Q: How can a nanobody grip a surface that mixes greasy side chains, exposed backbone and acidic groups, each calling for a different partner? The target is TsaE, a tRNA threonylcarbamoyladenosine biosynthesis protein from unclassified Candidatus Dependentiae.

Target: MIANKPIIYSLQELKNVVDSIHAQLQTCNVFTFTGPLGVGKTTLIRALLKKCGIEQSITSPTFTYVNIYKDNQGNTFHHFDLYRLNSLHDFVAAGFDEYLYLPNSWSFIEWPEIIMPILTHAVCHIVLDYDDSRRSLTMQIIK

Starting nanobody: QVQLQESGGGLVQPGGSLRLSCAASGTGALLLNLGWYRQAPGKERELVASIISNILPIYAESVEGRFTISRDNVKNTLYLQMNSLKPEDTAMYYCRDIRDDSWGQGTQVTVSS

In silico complex, binder last:
């Protein structure tokens, strides 16, 4: 059971947070990142992608909805930013739902709220908020 | 412009219950990530509970098991059911649209013996 206890961190404490999330790749294929604008979701995902061995230039997918990265071992990592997405129907019509559970693949999703109804298993929900000058992070896993 | 209005606060004895309501109105609001925050005198504002897409509730450790967040999409209203209230729950309670960073004016909850 993954505890509901929040992790409190600063920008200089990212390694421990990234390690905690990375450990969940063994059991989860979809990782959602919710929280206020500017709380550090993209920064955390970039650090997580680097932990996964991605050496490519990592850019924000805000306008493309998804960027796809591959490591040297045939693993695929999808970085979604769904801020501009208007409906679940548009997500499915674009075929993005088919990415979520491909073999040897993991998805890191910013602004996942509109697609939450289709995220039913192997999901790690990561919830960020401000805590004074620091951040709080809560993980909730749906197996 | 989203407008959030809290109600349901008041004075209650320890062990009592209150239900807070937050009515949301306005155009353009998606209201997909809603939450209750509180601020006690001399303290920073803290998350009490949030609900993401009406599916995933998140609770502060201090209220888990005692408070329940819910939303009525027909009435466009967010609720916080607060049971087993303690003096340390005394605070101004605020409704927030977390995604768009909109806040209500607050409703006072006072738990006093």

A: At the start, the binder's CDR2 covers a hydrophobic patch around target M116, while CDR3 arginines pair with target E113 and D129. Numbering is sequential along each chain, not an antibody scheme. All structures and outcomes here are computed, not measured.

Q: What do A29R, N33A and S53G do together? Binder A29 has no steady contact, N33 grazes target T34, G35 and E113, and S53 rests on target M116 and hydrogen-bonds to the E113 backbone.

A: Predicted binding is stronger, and this variant becomes the parent. R29 makes no steady contact, and A33 and G53 only brush the target. Binder Y37 loses its hydrogen bond to target D129, but binder P57 and Y59 gain backbone hydrogen bonds to target M1, and binder I58 meets target A3. Smaller side chains may let CDR2 settle differently, though no single edit can be credited.

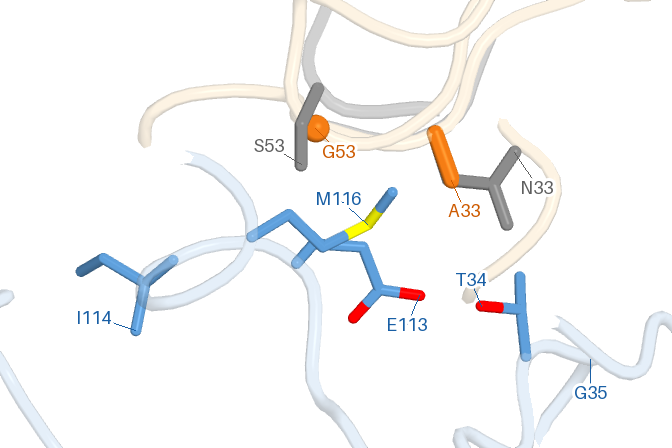
S53G and N33A are shown near target T34, E113 and M116, with old side chains gray, new ones orange and target residues blue. The close-ups each come from a single predicted structure, whose polar contacts are dashed; some don't hold up in repeat predictions, and the text doesn't count them.

Q: Binder I55, in CDR2, lies against target M116 and P117. What about I55P?

A: It ranks far lower, with no reliable placement on the target. Proline removes a backbone NH and restricts the chain, which probably distorts the loop.

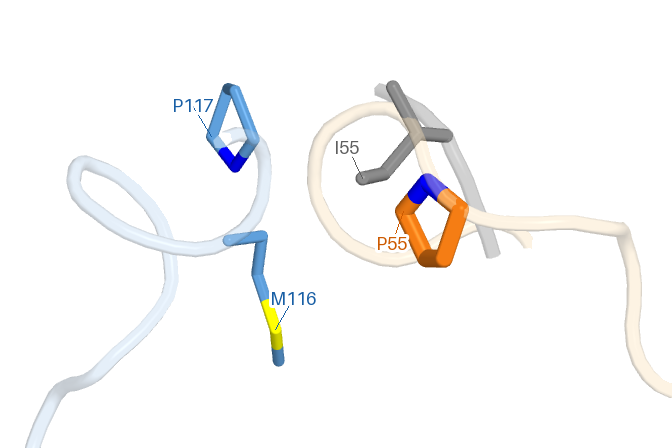
I55P is shown with target M116 and P117.

Q: And I58L, where the binder's isoleucine sits on target A3?

A: It comes out far behind in the prediction. L58 only skims target M1, V127 and Q140, and binder P57 loses its backbone bond to M1. Moving the side chain's branch outward seems to unsettle this pairing.

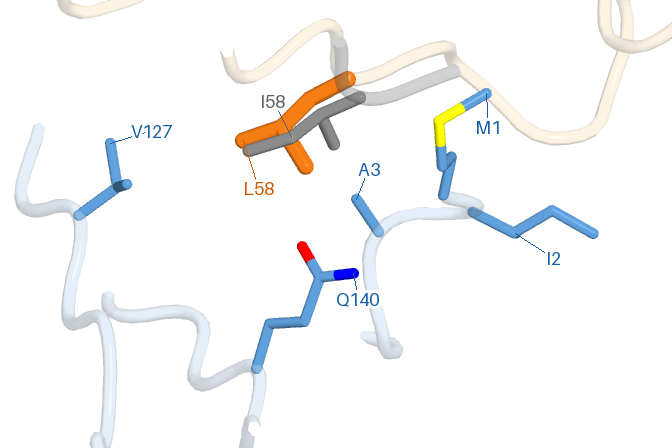
I58L is shown with target M1, A3, V127 and Q140.

Q: What about A33N, Y59V and R99G together? Binder A33 brushes target T34 and E113, and Y59 bonds to the backbone of target M1 and A3. In CDR3, R99 lies on target Y83 and W111 and hydrogen-bonds to Y83 and the target's L37 backbone.

A: The combination is predicted to be very harmful, and the model finds no convincing complex. Losing arginine's long reach across the aromatic rings is a plausible cause, but the edits are not separated.

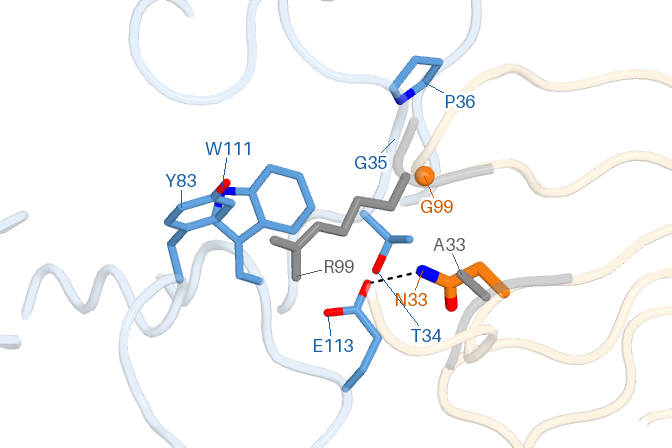
R99G and A33N are shown with target T34, Y83, W111 and E113.

Q: Binder P57 has a backbone hydrogen bond to target M1. How does P57L fare?

A: It is predicted to be harmless but no improvement, so the parent stays. L57 grazes target Q140. The backbone bonds to target M1 and A3 disappear, while binder Y37 regains target D129 and binder L56 meets target Q140. These gains may offset the losses.

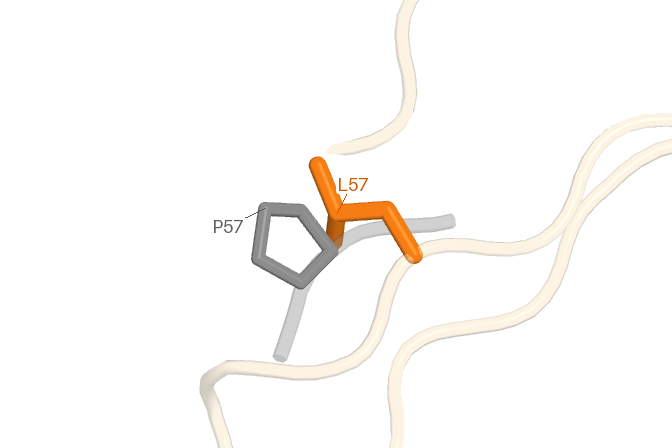
P57L is shown, with no target residue near enough to draw.

Q: What if I58K replaces the binder's isoleucine on target A3?

A: Predicted binding is much weaker, without a dependable docked structure. A flexible, charged lysine probably suits this nonpolar contact poorly.

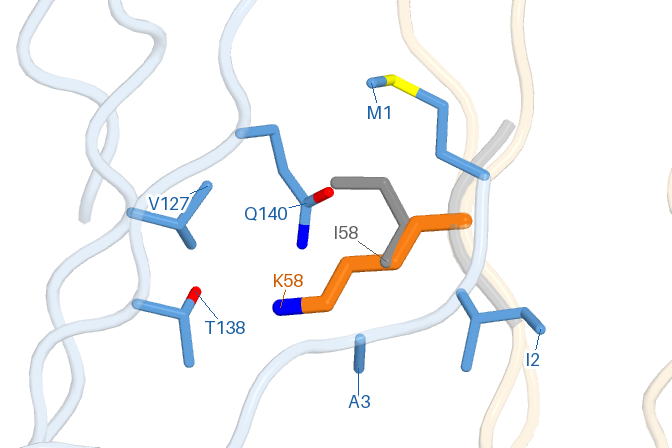
I58K is overlaid on the parent's pose, near target M1, A3 and V127.

Q: Binder G53 only brushes target E113 and M116. What does G53L do?

A: The variant ranks far lower, and its position on the target is uncertain. There is probably little room here, where glycine and serine both allow a modelled complex.

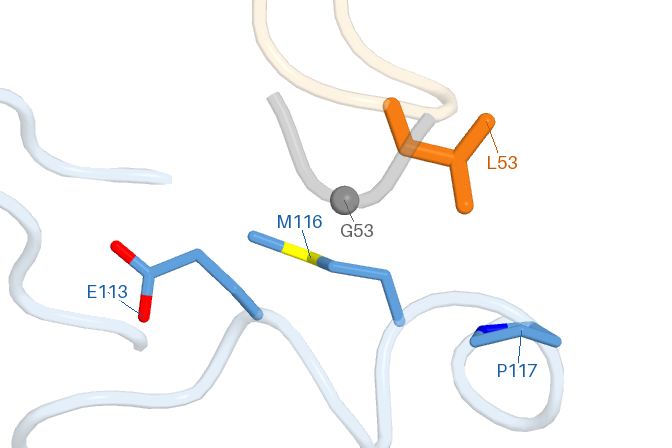
G53L is shown with target E113, M116 and P117.

Q: And N54D, at a CDR2 position with no steady target contact?

A: It is predicted to impair binding. D54 has no steady contact either, so contacts do not explain this. Added negative charge may be unwelcome near an acidic surface.

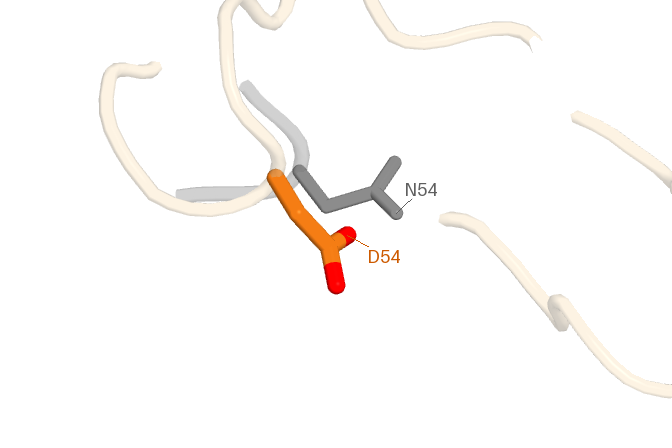
N54D is shown, with no target residue close enough to appear.

Q: What about I52L, I55R and R99I? Binder I52 rests on target T34 and M116, I55 on target M116 and P117, and R99 engages target L37, Y83 and W111.

A: Together they come out far behind in the prediction, with no trustworthy pose. They reshape one hydrophobic contact, put a charge on another and remove arginine's polar tip. Any of these could be responsible.

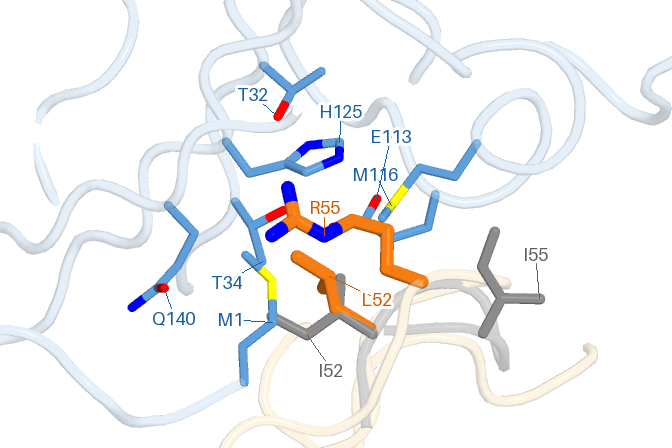
I55R and I52L are overlaid on the parent's pose, near target T34, E113 and M116.

Q: Binder R96, in CDR3, forms a salt bridge with target D129. What happens with R96V?

A: Predicted binding is far weaker, and no clear binding mode emerges. Valine has neither the reach nor the charge to pair with aspartate, suggesting that this bridge is an anchor.

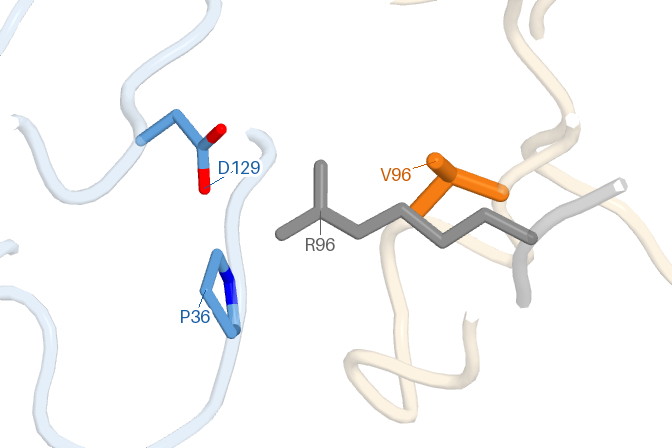
R96V is shown with target P36 and D129.

Q: How about I55V, at the binder's contact with target M116 and P117?

A: It is predicted to be helpful and becomes the parent. V55 keeps both contacts with one carbon fewer. It may fit more comfortably while preserving the backbone that proline would alter, though the contacts show no clear gain.

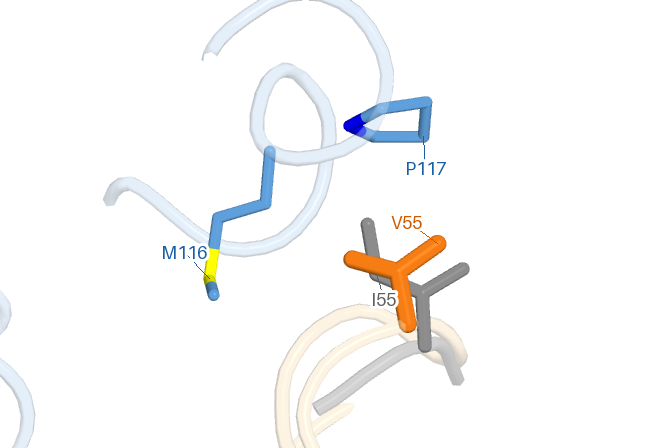
I55V is shown with target M116 and P117.

Q: Binder L56, in CDR2, nestles against target M1, M116 and H125. What does L56I do?

A: It ranks much lower, and the model cannot place it confidently. Isoleucine is just as greasy but branches nearer the backbone, so shape probably matters here.

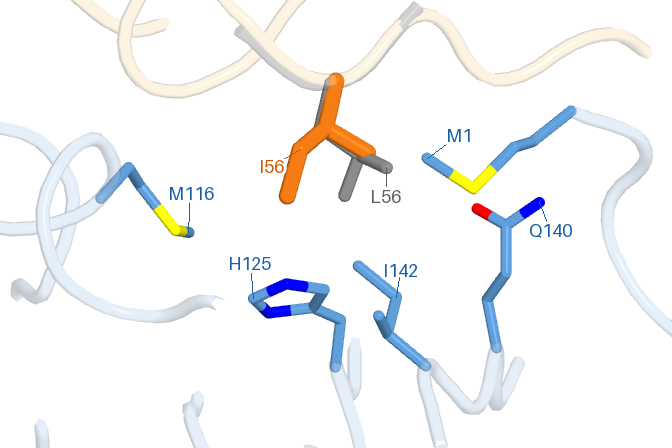
L56I is shown with target M1, M116 and H125.

Q: And D101N, where the binder's CDR3 aspartate lightly touches target P36 and Y130?

A: This edit is predicted to improve binding and is carried forward into the parent. N101 now rests against target P36. A neutral amide may approach more easily, given the proline's nonpolar ring and the acidic stretch around target Y130.

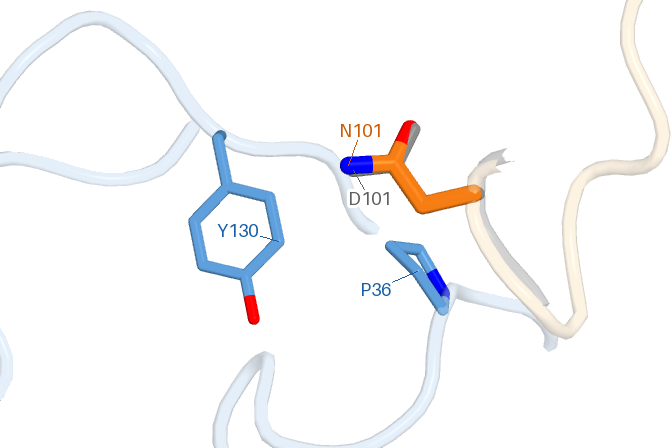
D101N is shown with target P36 and Y130.

Q: What about R96H, I98V and R99L, all in CDR3? Binder R96 pairs with target D129, I98 lies on target G35, and R99 engages target L37, Y83 and W111.

A: The set is predicted to be very harmful, leaving no credible pose. Histidine is shorter than arginine and mostly neutral, so losing the salt bridge could suffice, in line with R96V. The other edits cannot be judged separately.

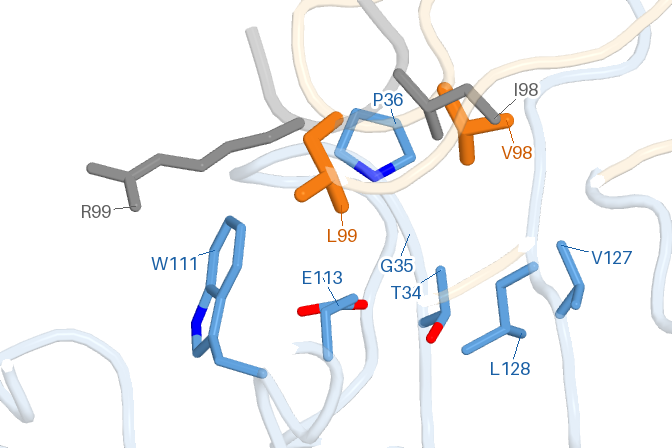
R99L and I98V are shown with target G35, P36, W111 and E113.

Q: And I58M, at the binder's contact with target A3?

A: It comes out far behind in the prediction. M58 still touches A3, so that contact does not explain the drop. Leucine, lysine and methionine all lack isoleucine's branch beside the backbone, which may hold this strand in shape.

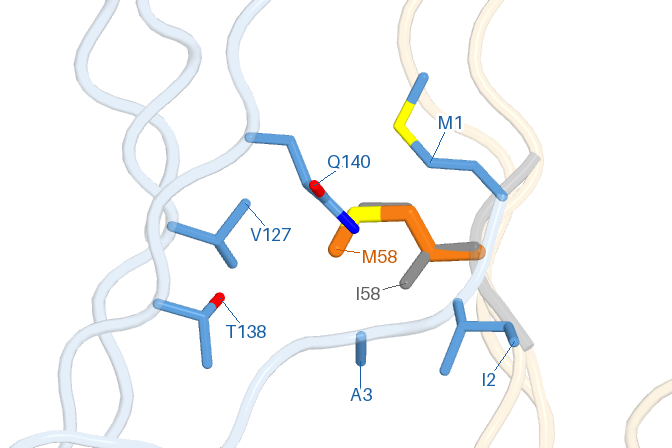
I58M is shown with target M1, A3 and V127.

Q: Which design ranks highest overall?

A: The one carrying A29R, N33A, S53G, I55V and D101N. Its predicted binding is far stronger than the start's, and its interface is confidently modelled.

Final nanobody: QVQLQESGGGLVQPGGSLRLSCAASGTGRLLLALGWYRQAPGKERELVASIIGNVLPIYAESVEGRFTISRDNVKNTLYLQMNSLKPEDTAMYYCRDIRDNSWGQGTQVTVSS

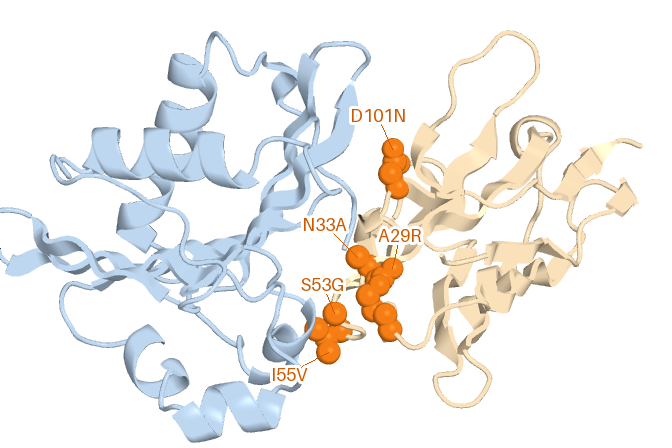
The final complex is shown with the target pale blue, the binder pale orange and side chains that differ from the start as orange spheres.

Q: What does this target want from a binder?

A: The predictions favor precisely shaped hydrophobic side chains around target M116: binder I52, valine at 55 and leucine at 56, with little bulk at 53. They favor isoleucine at binder 58, between residues whose backbones pair with target M1 and A3, although P57L gives up that pairing without a predicted cost.

In CDR3, they favor arginine at 96 for target D129 and neutral asparagine at 101 against target P36. Binder R99 on target Y83 and W111 looks worth keeping, though it is never changed alone. They disfavor proline at binder 55, leucine at 53, aspartate at 54, and seemingly conservative hydrophobic swaps at 56 and 58.